# Fitting an antibody Fv to a YgiT-type zinc finger

The surface that this antibody Fv covers on its target, a YgiT-type zinc finger, combines short strands with neighbouring loops and displays many charged and polar side chains.

Target sequence: MGRGFVEEEIMRCLICKRGSTEPGTTTVTLERDGLIMVIKGVPAQVCENCAEAYVDEKVASELLTSAEAAAKSGAKVEIREYVTA

Starting Fv: VH: EVQLLESGGGLVQPGGSLRLSCAASGFDLEDYAMSWVRQAPGKGLEWVSSIIIGNNDTYYADSVKGRFTISRDNSKNTLYLQMNSLRAEDTAVYYCARLNVGPDGGPYGQQVWGQGTTVTVSS VL: QAVLTQPASLSASPGASASLTCTLRSGISVGYLVIYWYQQKPGSPPQYLLRYYSDSFKQQGSGVPSRFSGSKDASANAGILLISGLQSEDEADYYCMIPDDNLAVFGGGTKLTVL

Predicted structure:
């Protein structure tokens, strides 16, 4: 299955506790060893009420791995679009 | 009982301004994202603007961006839509709405809509 | 910006089923979107019916009969509202809506006539 979609279950938002989360995207900013990396279009469950975004653990791990590799190659600032699988 | 009541509509000339109000009862506005949705005579629904909770970020349809401002006063439990530089195409019934339905469909798991207030922009 | 297209009108007999379509015109697949459905009767505000993303991610509105259901047609890039066992009170305007980022987009609406 193309797991570029967010989680299949409606989830209560942990921050506002009133909204449900819905499939959407978010911008993630990571800092690693002097690198600042901004990734746009990251798949997330986004609260309909407060816009808090919840990124799946697998996606988060992919982003962290990418940031670590970019930092080791000497990058200082990167802005990327998330590549859907 | 949960209710929304809009007011402030009327007749205005192009280029004029109006402020719509939406009084909420039975729930606290500060706990929910709130929206304005309009419907021109004989036409479909058009989302206009929303304000979310937390940082109170605001969002607007391209057709109104730069001219309309959504805001709320939590002490008065009232939502507002300030409409400037009005145009004939802004003529519509304006609904105030709480579109949040929640994950479990509890007592507030329905959307809440006001009955609407009419804005007519005509010379 | 996403554009949602609905047929202007649809007729069906009492007791039959009506299949109302909401077609997404853009490069975006309907499979990535939650689709909300609304009923509106003359002189009244819209009423939320249901939302549908998948069979595992859907919600019926409070008090909405189970004969109203949502689905998607991937080949047509469309959301579908199915109304089975049509009753005369189902005669109304029906709108689809998608949340797009922090925006909302409504379809143009379908007038359902029950003859």
């Amino acid at each position: 299955m193309g797991r570029g979609f967010v989680e299949e279950e409606i989830m209560r938002c942990l921050i506002c506790k009133r909204g449900s989360t819905e499939p959407g995207t978010t911008t993630v900013t990571l800092e690693r060893d002097g690198l600042i990396m901004v990734i746009k279009g990251v798949p997330a469950q986004v609260c309909e009420n407060c816009a808090e975004a919840y990124v799946d653990e697998k996606v988060a791990s992919e982003l962290l791995t990418s940031a670590e590799a970019a930092a080791k190659s000497g990058a200082k600032v990167e802005i990327r679009e998330y590549v859907t699988a | 009982e949960v209710q929304l009541l809009e007011s402030g509509g009327g007749l205005v000339q192009p280029g004029g301004s109006l402020r719509l109000s939406c009084a909420a009862s039975g729930f606290d506005l500060e706990d929910y994202a709130m929206s304005w949705v309009r419907q021109a005579p004989g036409k479909g629904l058009e989302w206009v603007s929303s304000i979310i909770i937390g940082n109170n970020d605001t969002y607007y349809a391209d057709s109104v961006k730069g001219r309309f401002t959504i805001s709320r006063d939590n002490s008065k439990n009232t939502l507002y839509l300030q409409m400037n530089s009005l145009r004939a195409e802004d003529t519509a019934v304006y609904y105030c709405a709480r579109l949040n339905v929640g994950p479990d469909g509890g007592p507030y798991g329905q959307q809440v809509w006001g009955q609407g207030t009419t804005v007519t922009v005509s010379s | 910006q996403a554009v949602l297209t609905q047929p202007a009108s649809l007729s069906a007999s009492p007791g039959a089923s009506a299949s109302l379509t909401c077609t997404l015109r853009s490069g975006i697949s309907v499979g990535y979107l939650v689709i909300y459905w609304y009923q509106q009767k003359p002189g009244s505000p819209p009423q939320y019916l249901l939302r549908y993303y998948s069979d595992s991610f859907k919600q019926q509105g409070s008090g909405v009969p189970s004969r109203f259901s949502g689905s998607k047609d991937a080949s047509a890039n469309a959301g579908i509202l199915l109304i089975s066992g049509l009753q005369s009170e189902d005669e109304a305007d029906y709108y689809c809506m998608i949340p797009d980022d922090n925006l909302a987009v409504f379809g143009g609406g379908t007038k359902l006539t029950v003859l």

All structures and outcomes here come from computation rather than experiment. Binder residues are marked HC (heavy chain) or LC (light chain) and numbered sequentially along each chain. Each mutation is made in, and compared with, the working design, the best so far.

## The light chain along the target strands

For LC Pro99Lys, the model expects binding to rise. The proline in CDR-L3 only grazes target Glu22, whereas the longer, positively charged lysine forms a salt bridge with it. The pose also shifts: LC Tyr32 reaches target Pro43 and LC Asp100 hydrogen-bonds to target Thr25, while some other contacts lapse. The gain may therefore reflect both the charge pair and the repositioning. The mutation is carried forward.

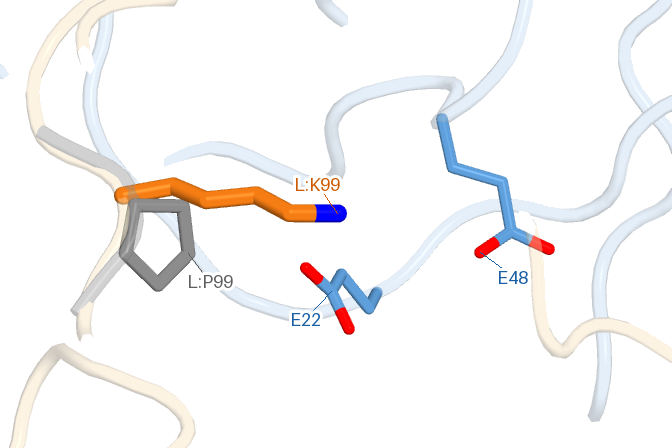
LC Pro99Lys beside target Glu22 and Glu48, with the old binder laid onto the new pose, the old side chain gray, the new one orange and target residues blue. Dashes in these pictures mark polar contacts in a single prediction; the text counts only contacts that most of the models share.

LC Phe57Lys is predicted to be strongly affinity-reducing. The phenylalanine in CDR-L2 rests against target Glu8, Glu22 and Pro23. With lysine, the binder cannot be placed reliably, so there are no new contacts to compare. Ring packing may matter more here than complementing the nearby acids, and phenylalanine stays.

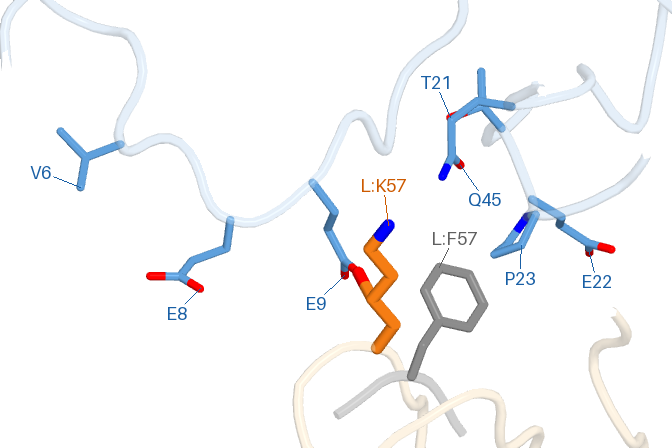
LC Phe57Lys with target residues including Glu8, Glu22 and Pro23.

With LC Tyr32Met, predicted binding holds steady. The tyrosine in CDR-L1 lies against target Pro43 and Thr84, while methionine only brushes target Pro23, Gly24, Thr25 and Gly41. The contacts do not explain why the lost packing costs so little. The working design keeps tyrosine.

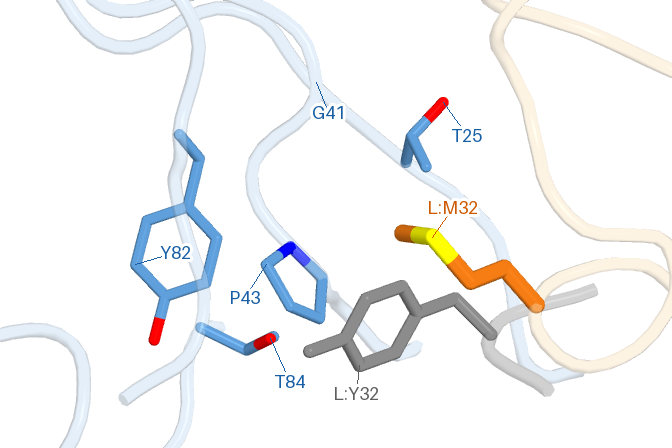
LC Tyr32Met near target Thr25, Gly41, Pro43 and Thr84.

For LC Asp101Asn, the model expects binding to hold. The aspartate in CDR-L3 hydrogen-bonds to target Thr25 and Thr27 and touches Thr26. Asparagine, similar in shape but neutral, retains only the bonds to Thr27, which suggests that the charge is dispensable. The mutation is set aside.

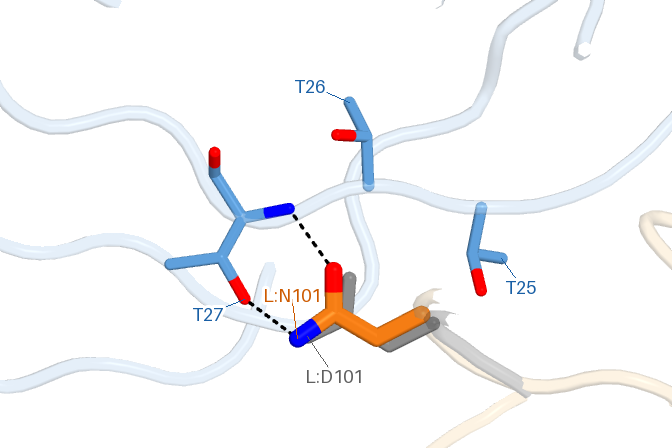
LC Asp101Asn beside target Thr25, Thr26 and Thr27.

## CDR-H3 and CDR-L3

HC Asn100Ser is predicted to be affinity-neutral. Asparagine and serine alike sit against target Glu48 and hydrogen-bond to target Asn49, so a small hydroxyl apparently does the amide's job in CDR-H3. Asparagine remains.

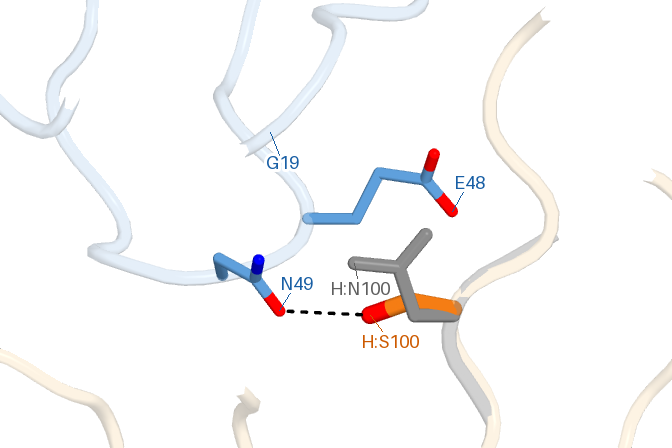
HC Asn100Ser with target Gly19, Glu48 and Asn49.

With LC Asp100Tyr, predicted binding improves greatly. This CDR-L3 position trades a hydrogen bond to target Thr25 for packing against Thr25 and Gly41. Glycine leaves its backbone exposed, plausibly offering a good seat for a flat ring. Elsewhere, LC Arg25 gains a salt bridge to target Glu81, and LC Asp101 rearranges its hydrogen bonds along the target's run of threonines. This becomes the working design.

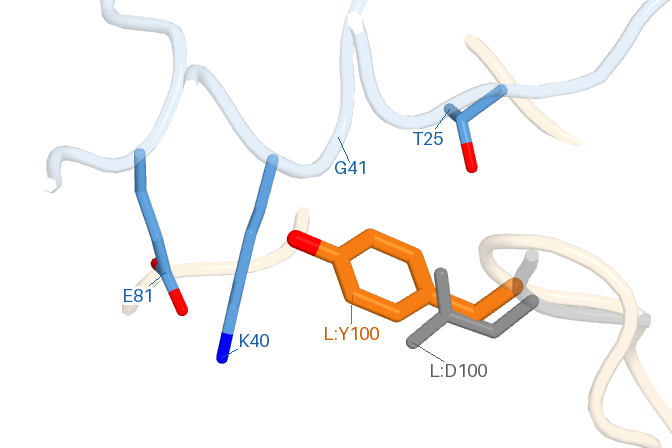
LC Asp100Tyr with target Thr25, Lys40, Gly41 and Glu81.

## CDR-L2, CDR-L1 and CDR-H1

For LC Phe57Glu, the model expects binding to fall. In the working design, the ring contacts target Phe5, Ile10, Glu22 and Pro23. Glutamate meets only target Glu9 and Ile10 and brings negative charge into an acidic neighbourhood. Since lysine also fares poorly, loss of the hydrophobic ring is the simpler shared explanation. Phenylalanine is retained.

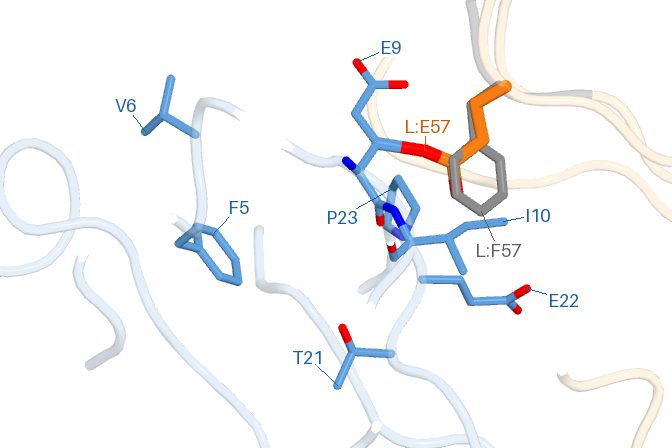
LC Phe57Glu among target Phe5, Glu9, Ile10, Glu22 and Pro23.

LC Tyr32Arg is predicted to reduce affinity. Arginine preserves the tyrosine's contacts with target Pro43 and Thr84 but loses Tyr82. Target Glu81 also gives up its salt bridge with LC Arg25 and hydrogen-bonds to LC Tyr100. Because methionine is tolerated in an earlier working design, the added charge seems a likelier cause than the missing ring. Tyrosine stays.

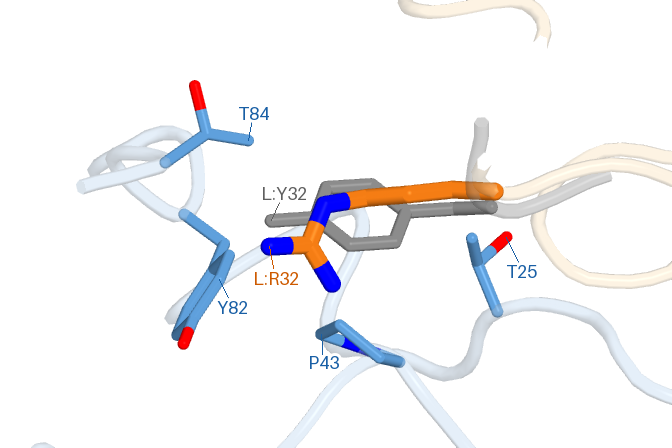
LC Tyr32Arg near target Pro43, Tyr82 and Thr84.

With HC Asp31Pro, modelled binding holds steady. This CDR-H1 position loses its packing and salt bridge with target Arg18 but keeps its backbone hydrogen bond to target Asn49. The adjacent HC Glu30 now pairs with Arg18, which probably compensates. The mutation is not kept.

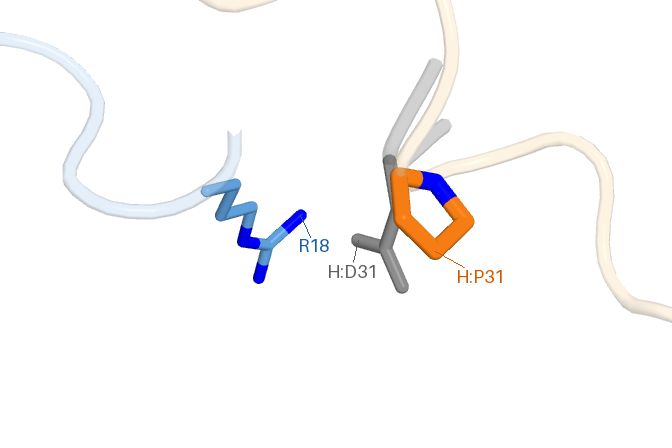
HC Asp31Pro beside target Arg18.

For LC Leu33Gln, the model expects binding to fall. The leucine in CDR-L1 covers target Gly24, whereas the polar glutamine scarcely reaches target Thr25. The losses spread: LC Tyr100 leaves target Thr25, HC Pro103 leaves target Ile10, and LC Arg25 no longer pairs with target Glu81. Leucine may thus help seat the wider interface, and it is retained.

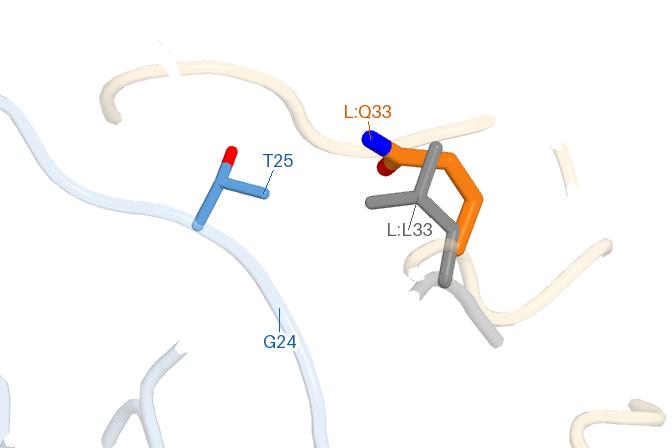
LC Leu33Gln beside target Gly24 and Thr25.

## The heavy chain over the target loops

HC Tyr59Phe is predicted to be neutral for affinity. The tyrosine in CDR-H2 makes only glancing contact with target Ala51, and phenylalanine makes none that persists. The hydroxyl appears to contribute little, and the working design is unchanged.

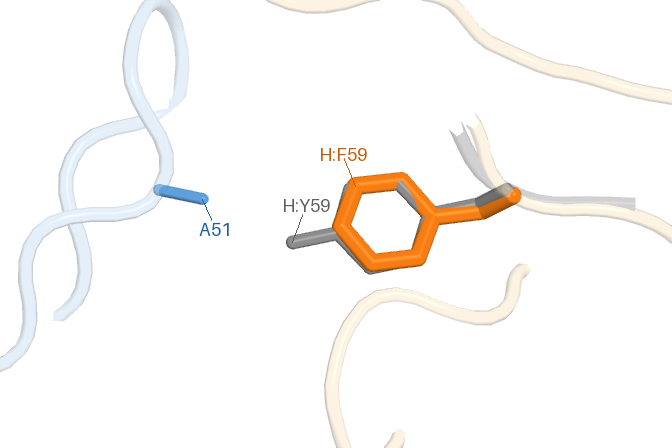
HC Tyr59Phe near target Ala51.

With HC Asp104Gln, computed binding stays level. The aspartate in CDR-H3 forms a salt bridge with target Arg12, while glutamine finds no stable partner. The attraction of this charge pair may roughly cancel the cost of shedding water to form it. Aspartate stays.

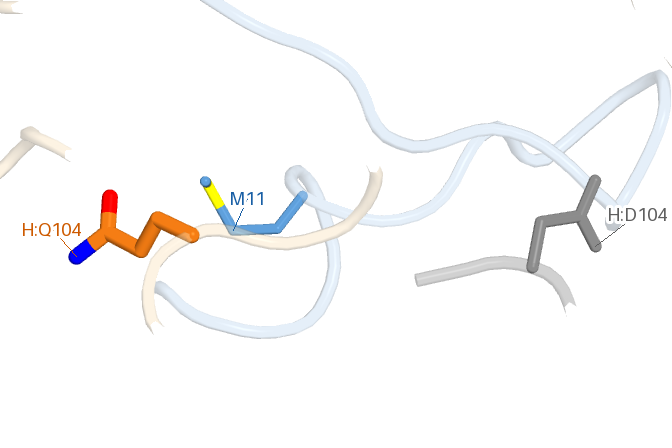
HC Asp104Gln near target Met11, with the old binder laid onto the new pose.

For HC Ile52Phe, the model expects binding to rise. The isoleucine in CDR-H2 touches target Cys50 and Ala51, and phenylalanine extends that coverage to Glu48 and Asn49. The broader ring probably fits more of the loop's surface. Meanwhile, LC Phe57 gains contact with target Glu9, and LC Tyr32 loses target Thr84. The mutation joins the working design.

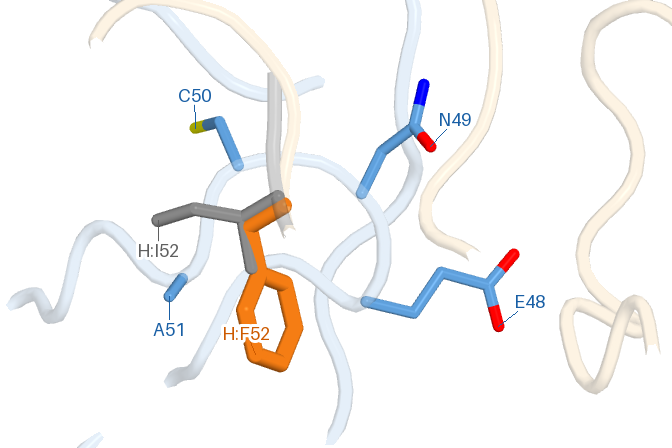
HC Ile52Phe with target Glu48, Asn49, Cys50 and Ala51.

HC Asp57Pro is predicted to be affinity-neutral. The aspartate in CDR-H2 has no lasting contact with the target, and proline merely skims target Cys50. LC Tyr32 regains target Thr84, while LC Lys58 loses a backbone hydrogen bond with target Val6. The position appears peripheral, and aspartate remains.

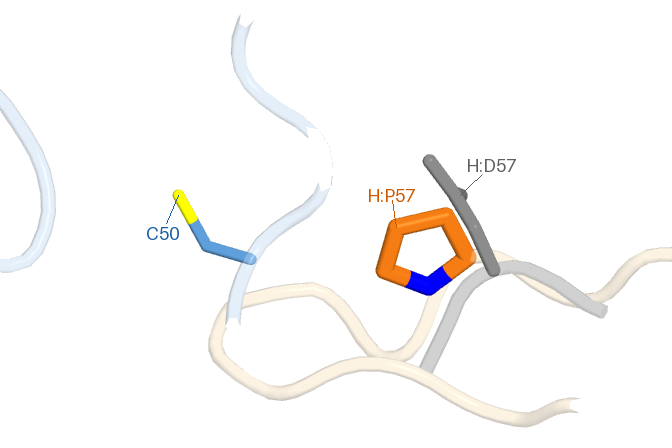
HC Asp57Pro near target Cys50.

## The light-chain framework

With LC Arg51Asn, predicted binding holds steady. The arginine forms salt bridges with target Glu7 and Glu22, whereas the shorter asparagine makes no sustained contact. LC Tyr36 also loses its packing against target Glu22 and LC Lys58 its bond to target Val6, while HC Ile53 gains contact with target Arg18. These changes do not readily explain the level outcome. Arginine stays.

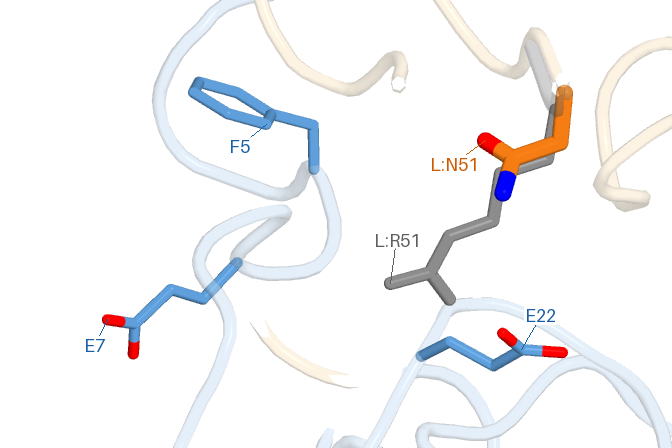
LC Arg51Asn with target Phe5, Glu7 and Glu22.

## The interface as a whole

The best design overall is LC Pro99Lys + LC Asp100Tyr + HC Ile52Phe. Its interface is modelled with confidence, and its predicted binding is far better than that of the starting Fv.

Final Fv: VH: EVQLLESGGGLVQPGGSLRLSCAASGFDLEDYAMSWVRQAPGKGLEWVSSIFIGNNDTYYADSVKGRFTISRDNSKNTLYLQMNSLRAEDTAVYYCARLNVGPDGGPYGQQVWGQGTTVTVSS VL: QAVLTQPASLSASPGASASLTCTLRSGISVGYLVIYWYQQKPGSPPQYLLRYYSDSFKQQGSGVPSRFSGSKDASANAGILLISGLQSEDEADYYCMIKYDNLAVFGGGTKLTVL

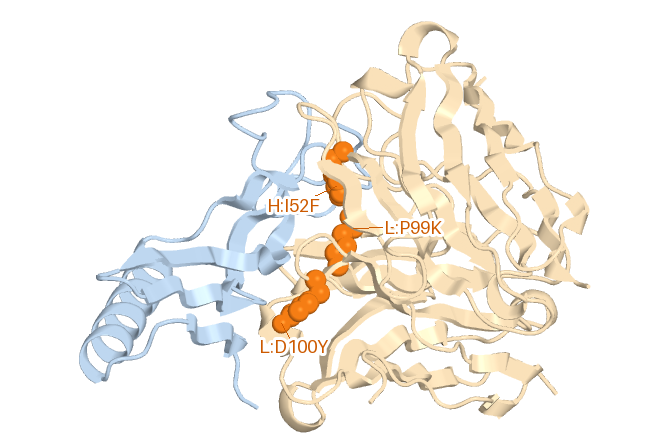
The whole final complex, with the target pale blue, the binder pale orange and side chains that differ from the start as orange spheres.

The predictions favour a binder that lays hydrophobic side chains on this largely polar target. Aromatic rings suit LC position 100 by target Gly41, LC position 57 by target Glu22 and Pro23, and HC position 52 over the target loop from Glu48 to Ala51. The predictions also favour leucine at LC position 33, covering target Gly24, and lysine at LC position 99, paired with target Glu22.

Several polar positions are more forgiving. LC position 101 and HC position 100 each accept another small hydrogen-bonding side chain, and HC Asp31, HC Asp104 and LC Arg51 can individually lose their salt bridges at little predicted cost. The changes to avoid are a charge of either sign at LC position 57, arginine at LC position 32 and glutamine at LC position 33.